The target was an acylphosphatase from Echinimonadaceae: MSQAAFKGYISGLVQGVGFRFHTMQKAQQLYLNGYAENLADGRVCVYAEGEMNHLQNLVDWLEEGPPSAQVSTITVEWQEQIGIEGFDIR

The starting antibody Fv, with heavy (HC) and light (LC) chains each numbered sequentially, was: VH: EVQLVESGGGLVQPGGSLRLSCAASGFTLSYHRMHWVRQAPGKGLEWVASIHPNVGGISYADSVKGRFTISADTSKNTAYLQMNSLRAEDTAVYYCARNPRLEPGSISRGSPDYWGQGTLVTVSS VL: DIQMTQSPSSLSASVGDRVTITCRASQSLDYIVVAWYQQKPGKAPKLLIYSTDNLESGVPSRFSGSRSGTDFTLTISSLQPEDFATYYCQQSLSSKFLTFGQGTKVELK

Folding the sequences together gives this model.
Amino acid sequence: MSQAAFKGYISGLVQGVGFRFHTMQKAQQLYLNGYAENLADGRVCVYAEGEMNHLQNLVDWLEEGPPSAQVSTITVEWQEQIGIEGFDIR
Amino acid sequence: EVQLVESGGGLVQPGGSLRLSCAASGFTLSYHRMHWVRQAPGKGLEWVASIHPNVGGISYADSVKGRFTISADTSKNTAYLQMNSLRAEDTAVYYCARNPRLEPGSISRGSPDYWGQGTLVTVSS
Amino acid sequence: DIQMTQSPSSLSASVGDRVTITCRASQSLDYIVVAWYQQKPGKAPKLLIYSTDNLESGVPSRFSGSRSGTDFTLTISSLQPEDFATYYCQQSLSSKFLTFGQGTKVELK
């Protein structure tokens, strides 16, 4: 199936609420590789690569976030895969 | 073309129940957060509840918690609002509305882009 | 808990006037975004502006949105006959729920 990657930037009450951990769990369920990291400006950055349909499902989930998060806005840009093994919290 | 059609409104006595339906066409409902928003006669808009069928998130306004239940049947492309223990202050036109699905390469739209025409619920003795 | 206080509650204007409606957030958070809706009697709300300043497709360019601090503004640069309606701001601090302002009725003078 079609292989792709995206980088997403999530704004809101998204740090200190388990966002990166739950993103890793969701990405693992979707067989996606990448990482999630907290940015200094208060956003979370998510990179994911894998099958296009699974990536789109992860994007849908990121807009909602885990129960304790408040996701205000998100941007998502397609890019070339970088070839990460597994899904890291950074 | 996107359409949302609400149904199930009517006249009901206090303490009664109604189930509202929101039939969606022109898009796959399960990919979108769906809202119920009500408007009492001559009043403003009041958010009631929301559900994202695929993600599973459900939220309720405090004024309806424990009395209303939002649900979706993805095989029928339809959302529902079960309303129990109805009160006079629940009298309103009930709209369903959808959030757009975020597309890569664009900014989140976090607000409903399509609304149905509404269904009237009147709670009166 | 973010409340949106909308002002004025009503205004009278003539065709061609510049109209400004303000919605004030109860807290100053950088990530707050606001949408603006138009509603005519007996009709559902129609989205005009999303994410504070983005014009929805098919909406005339005379509508614009902006932010200054905790104040969010809808501007109609030259009021047209079809613009007499009630306008609502809507805050989406989280995609999971919606918070509406009280509304502003724009009437023909």

All structures and binding changes here came from a model's prediction for each variant, not from measurement.

When HC p.Asn99Arg and LC p.Lys96Arg were applied, contact with the target was predicted to strengthen. HC Asn99 had no stable partner, whereas arginine formed a salt bridge with target Glu63. LC Lys96 had only grazed the target, but arginine hydrogen-bonded to the backbone of its Glu64, Gly65, Pro66 and Ala69. Arginine's guanidinium group can donate several hydrogen bonds at once, which probably suited this turn. Both edits entered the running best.

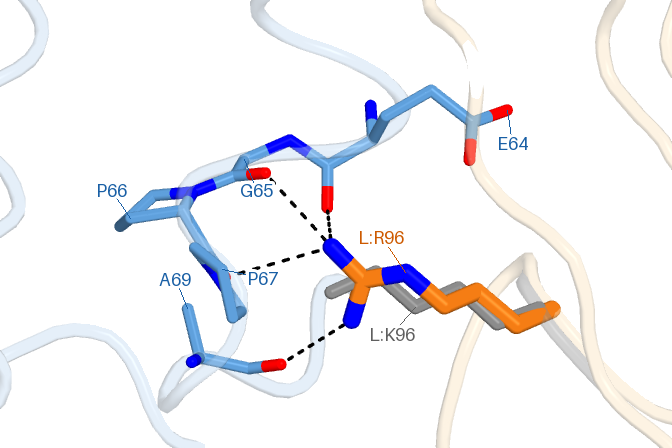
LC p.Lys96Arg beside target Glu64 to Pro67 and Ala69, with the old side chain gray, the new one orange and target residues blue. The close-ups each come from a single predicted structure, whose polar contacts are dashed; the text follows the consensus of the predictions, so the two can differ.

Once HC p.Gly105His and LC p.Leu93Met were introduced, the modelled interaction weakened. HC Gly105 had made a backbone hydrogen bond with target Val76, which histidine traded for packing against Glu77 and Trp78. LC position 93 remained peripheral. The lost bond may have outweighed the new packing, and neither edit was kept.

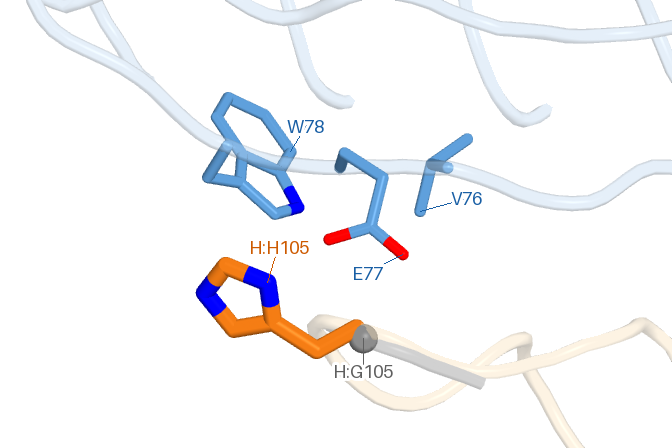
HC p.Gly105His beside target Val76, Glu77 and Trp78.

The sequence containing HC p.Gly105Met and LC p.Tyr31Asn was predicted to bind far more loosely. Methionine also gave up the backbone bond to target Val76. LC Asn31 preserved tyrosine's backbone bond to target Ser72 but no longer packed against that residue. Either loss could have contributed, and the mutant was dropped.

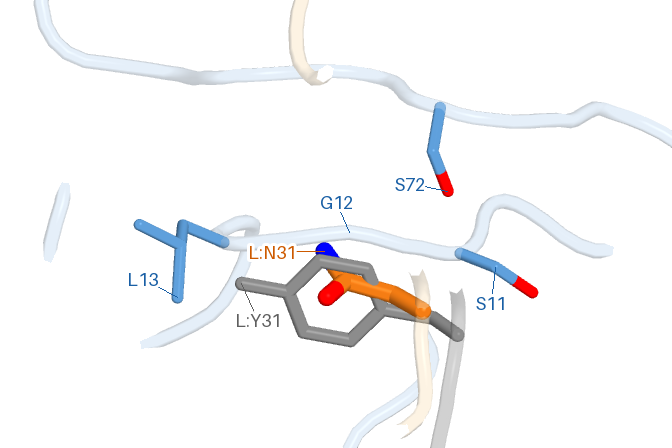
LC p.Tyr31Asn beside target Gly12, Leu13 and Ser72.

With HC p.Arg33Met and HC p.Arg101Asn, the binder ranked far below the running best in predicted binding. The arginines had formed salt bridges with target Glu64 and Asp60, respectively, and both replacements were neutral. The model could not place this mutant reliably, so its contacts were unknown, but losing two charges facing an acidic helix was a plausible cause. Both arginines stayed.

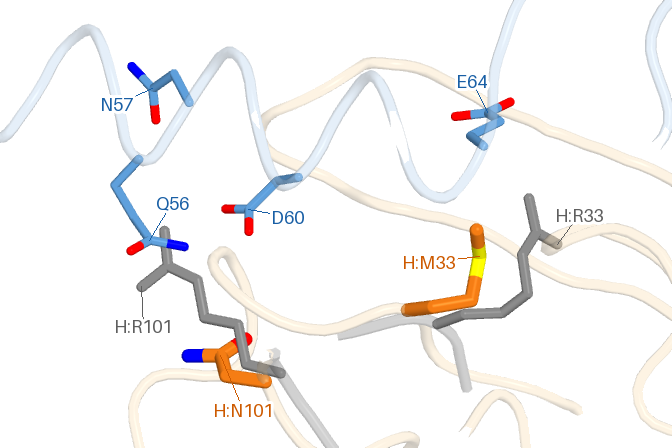
HC p.Arg101Asn and HC p.Arg33Met with target Gln56, Asn57, Asp60 and Glu64.

Introduced into the running best, HC p.Gly110Asn and LC p.Val33Ile produced a predicted gain in binding. HC Gly110 had made no lasting contact, while asparagine hydrogen-bonded to the backbone of target Val71 and Ser72. LC Ile33 merely brushed target Thr73, against which valine had packed, and HC Gly105 lost its bond to target Val76. The new amide bonds seemed the likelier benefit, though the edits were not separated. Both were carried forward.

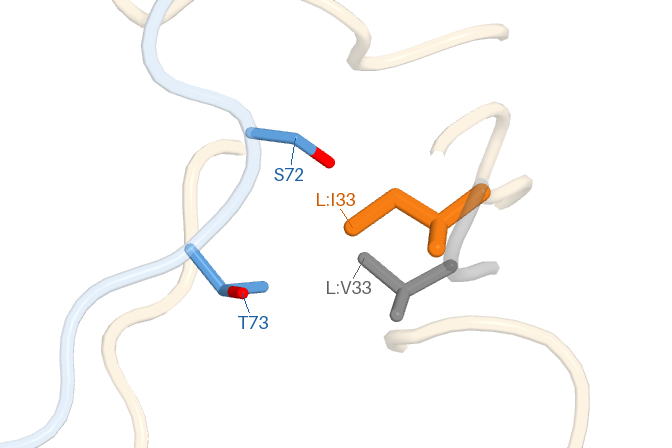
LC p.Val33Ile beside target Ser72 and Thr73.

When HC p.Tyr31Gln and HC p.Asn110Asp were applied, predicted contact weakened sharply. HC position 31 hardly reached target Asp60 in either form. Aspartate at HC 110 lost the bonds to target Val71 and Ser72. It resembles asparagine in shape, but its charged side chain cannot donate hydrogen bonds to backbone carbonyls, which may explain the loss. The pair was discarded.

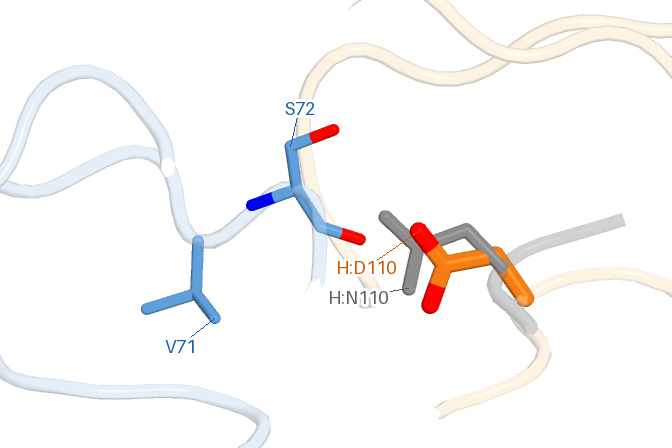
HC p.Asn110Asp beside target Val71 and Ser72.

Once HC p.Arg33Gln and LC p.Arg96Tyr were introduced, the computed interaction became much weaker. Glutamine reduced the salt bridge with target Glu64 to a hydrogen bond, and tyrosine reproduced none of arginine's backbone bonds around the target turn. HC Arg99 switched from target Glu63 to Glu64, apparently without making up the difference. Neither edit was retained.

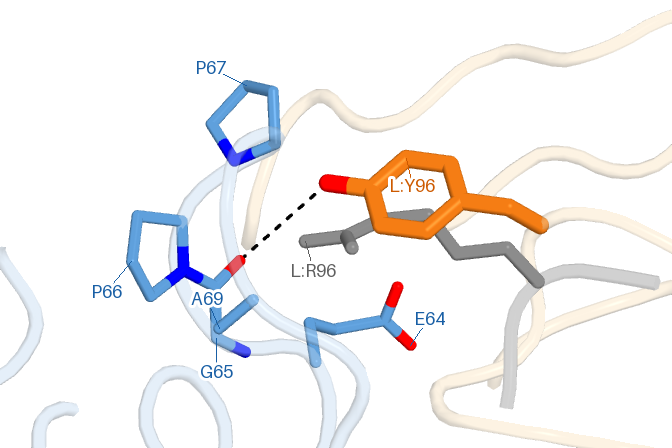
LC p.Arg96Tyr beside target Glu64 to Pro67 and Ala69.

The sequence containing HC p.Arg33Trp and LC p.Leu93Ile was expected to bind much more loosely. Tryptophan lay against target Glu64 but could not pair with its charge, and HC His52 and Val55 lost their packing there. At LC 93, isoleucine exchanged a backbone bond with target Ser72 for contact with Gln70. Packing seemed a poor substitute for these polar links, and the mutant was set aside.

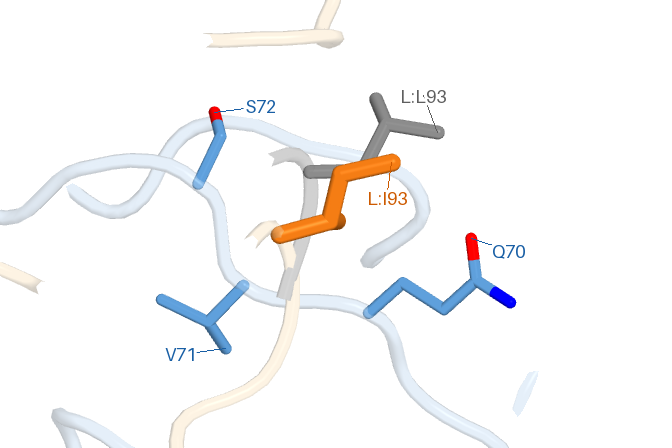
LC p.Leu93Ile beside target Gln70, Val71 and Ser72.

With LC p.Tyr31Phe and LC p.Ile33Gln, the binder ranked alongside the running best in predicted binding. Phenylalanine preserved the packing against target Gly12, Leu13 and Ser72, as well as the backbone bond to Ser72, suggesting that tyrosine's hydroxyl was dispensable. Glutamine, like isoleucine, only skimmed target Ser72 and Thr73. The running best stayed as it was.

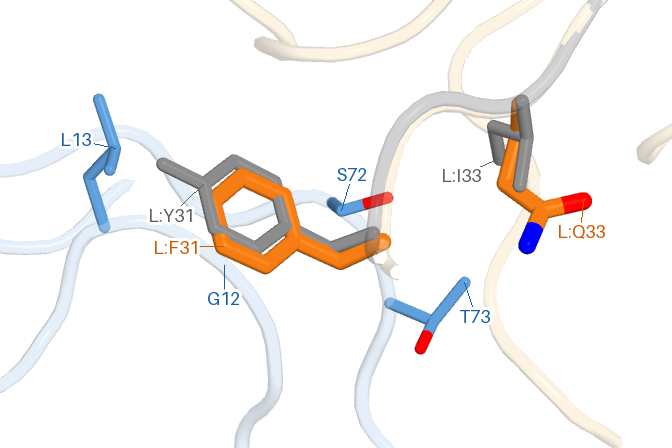
LC p.Tyr31Phe and LC p.Ile33Gln with target Gly12, Leu13, Ser72 and Thr73.

Introduced into the running best, HC p.Arg101Tyr and LC p.Phe97Asn produced a large predicted loss in binding. Tyrosine gave up the salt bridge with target Asp60 and most of the contact with Gln56. LC Phe97 had only a faint contact with target Gln70 to lose, so the missing charge was the stronger suspect. Both edits were dropped.

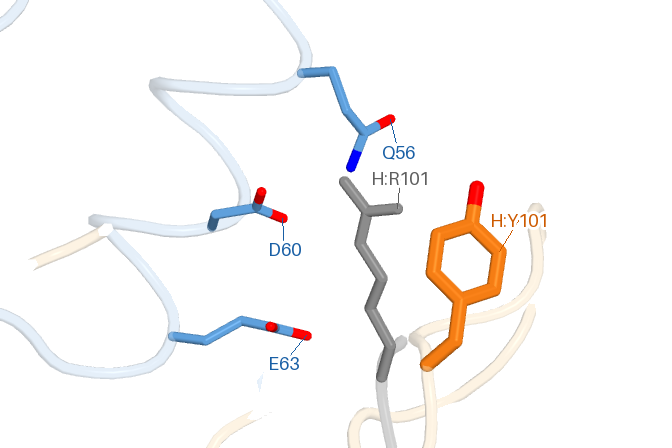
HC p.Arg101Tyr with target Gln56, Asp60 and Glu63.

When HC p.Arg99Leu and LC p.Ser94Tyr were applied, contact was predicted to weaken greatly. Leucine lost the salt bridge with target Glu63 and found no other partner. Tyrosine extended serine's contact from target Gln70 to Val71 and Ser72, but HC Asn110 and LC Tyr31 each lost a hydrogen bond there. The ring may have crowded its neighbours, and the pair was not kept.

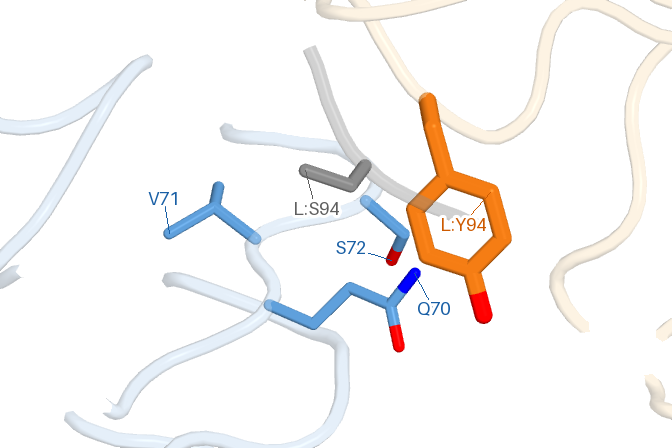
LC p.Ser94Tyr beside target Gln70, Val71 and Ser72.

Once HC p.Arg33Lys and HC p.Asn110Tyr were introduced, the modelled interaction weakened markedly. Lysine kept the salt bridge with target Glu64. Tyrosine spread across target Glu63 and Val71 to Thr73 but forfeited asparagine's backbone bonds. As with aspartate, losing those bonds could explain the result, although lysine was not thereby shown to be harmless. The mutant was discarded.

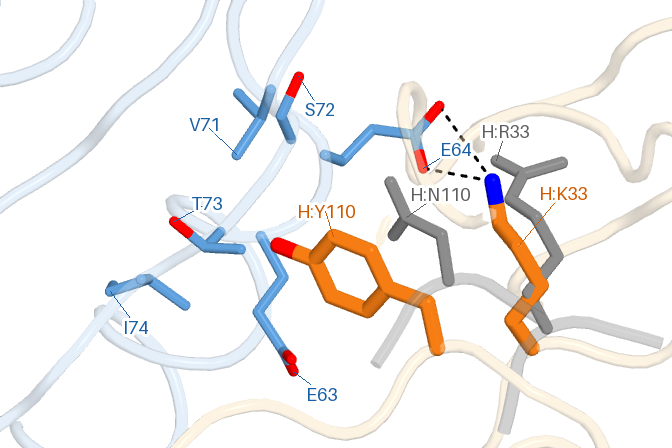
HC p.Asn110Tyr and HC p.Arg33Lys with target Glu63, Glu64 and Val71 to Ile74.

The sequence containing HC p.Leu102Arg and LC p.Ser95Lys was predicted to bind more loosely. Leucine had rested against target Val76, and serine had hydrogen-bonded to target Glu64. Both new side chains formed salt bridges with target Glu63, while HC Arg99 left it for Glu64. The added charges may simply have competed for an acid that already had a partner. Neither edit was carried forward.

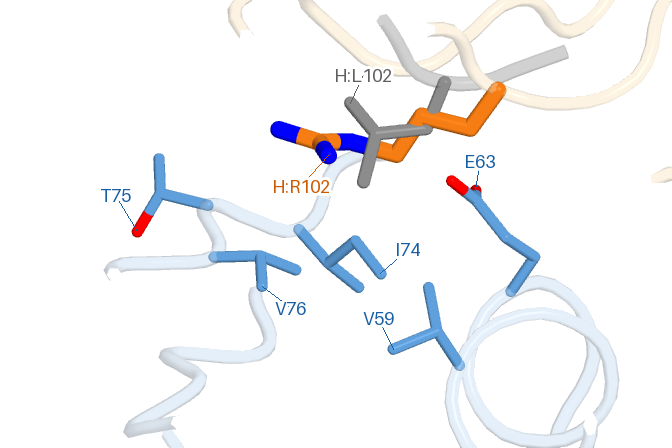
HC p.Leu102Arg with target Val59, Glu63, Ile74 and Val76.

With HC p.Arg101Asp and HC p.Gly105Ser, predicted binding fell far below that of the running best. Aspartate lost arginine's contacts with target Gln56 and Asp60, and its negative charge was probably repelled by the acidic helix. HC position 105 had no consistent contact before or after. The running best was unchanged.

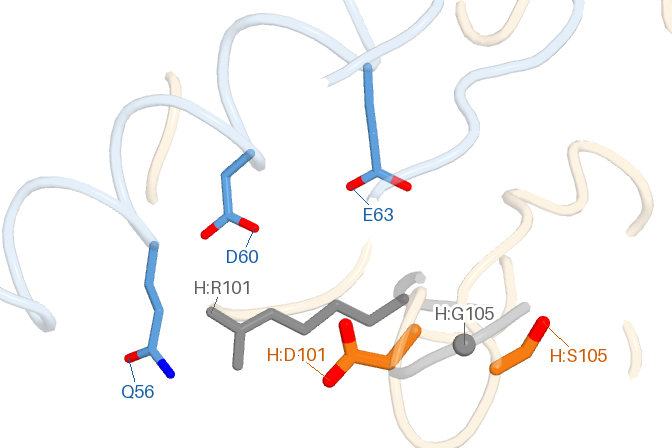
HC p.Arg101Asp and HC p.Gly105Ser with target Gln56, Asp60 and Glu63.

Introduced into the running best, LC p.Ser95Tyr and LC p.Phe97Leu produced a steep loss in computed binding. Tyrosine swapped serine's hydrogen bond with target Glu64 for packing against Pro67, and neighbouring LC Arg96 lost its bonds to target Pro66 and Ala69. LC Leu97 shed phenylalanine's slight contact with target Gln70. The bulk at LC 95 may have disturbed the loop's fit, and both edits were dropped.

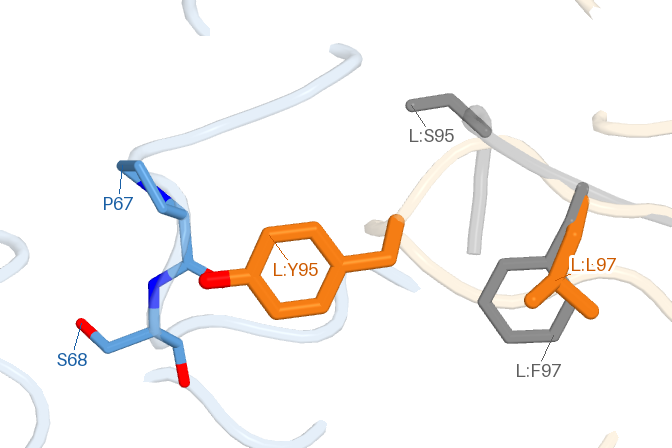
LC p.Ser95Tyr and LC p.Phe97Leu with target Pro67 and Ser68, the old binder laid onto the new pose.

When HC p.Gly105Ala and LC p.Ser95Gln were applied, contact was predicted to weaken substantially. Alanine brought only glancing contact with target Val76 and Trp78. Glutamine left target Glu64 and bonded to the backbone of Val71 and Ser72, while HC Asn110 lost its bond to Val71. These exchanges did not clearly account for so large a drop. The mutant was set aside.

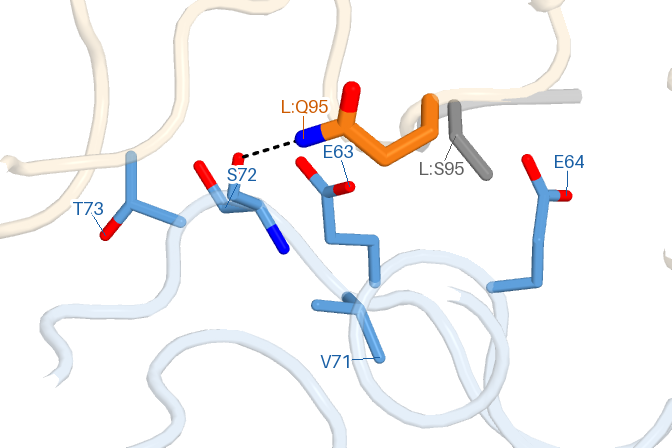
LC p.Ser95Gln with target Glu63, Glu64, Val71 and Ser72.

Once HC p.Asn54Tyr and HC p.Pro104Ile were introduced, the predicted interaction strengthened. Neither original residue had a stable contact in the running best. Tyrosine now packed against target Asn57 and Asp60. Isoleucine settled among target Phe6, Leu55, Val59, Val76 and Trp78 and made a backbone hydrogen bond to Trp78, while HC Leu102 gained packing against target Val59 and Ile74. Covering this hydrophobic patch probably helped, though neither edit was tested alone. Both were kept.

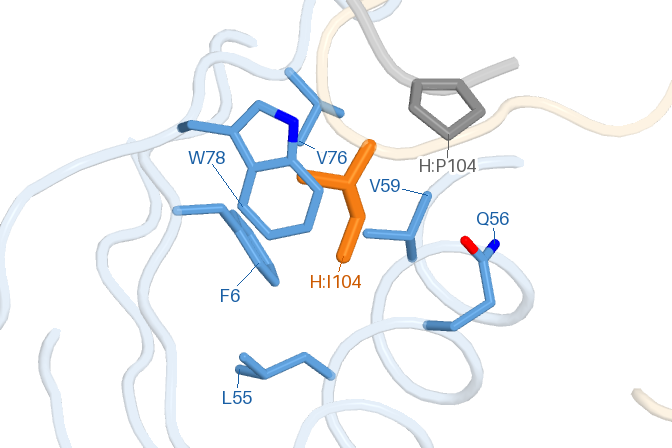
HC p.Pro104Ile with target Phe6, Leu55, Val59, Val76 and Trp78, the old binder laid onto the new pose.

That mutant was the best overall, with a confidently modelled interface and far better predicted binding than the start. It carried HC p.Asn54Tyr, p.Asn99Arg, p.Pro104Ile and p.Gly110Asn, together with LC p.Val33Ile and p.Lys96Arg: VH: EVQLVESGGGLVQPGGSLRLSCAASGFTLSYHRMHWVRQAPGKGLEWVASIHPYVGGISYADSVKGRFTISADTSKNTAYLQMNSLRAEDTAVYYCARRPRLEIGSISRNSPDYWGQGTLVTVSS VL: DIQMTQSPSSLSASVGDRVTITCRASQSLDYIIVAWYQQKPGKAPKLLIYSTDNLESGVPSRFSGSRSGTDFTLTISSLQPEDFATYYCQQSLSSRFLTFGQGTKVELK

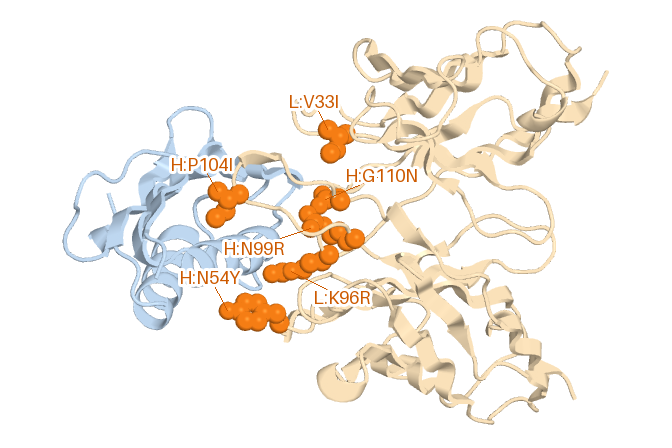
The final complex, with the target pale blue, the binder pale orange and side chains differing from the start as orange spheres.

Taken together, the predictions favored arginines at HC 101, 99 and 33, facing target Asp60, Glu63 and Glu64, and another at LC 96 to bond with the backbone of the following turn. They favored aliphatic side chains at HC 102 and 104 for the hydrophobic patch around target Val59 and Val76, and aromatic rings at HC 54 and LC 31. Along target Val71 to Val76, they favored backbone hydrogen bonds, supported by HC Gly105, Ser106, Ser108 and Asn110 and LC Ser95.

Because the edits came in pairs, these preferences remained inferences. The changes to avoid, by these predictions, were removing the arginines, putting acids at HC 101 or 110, crowding extra positive charges around target Glu63, and enlarging HC Gly105 or LC Ser94 and Ser95.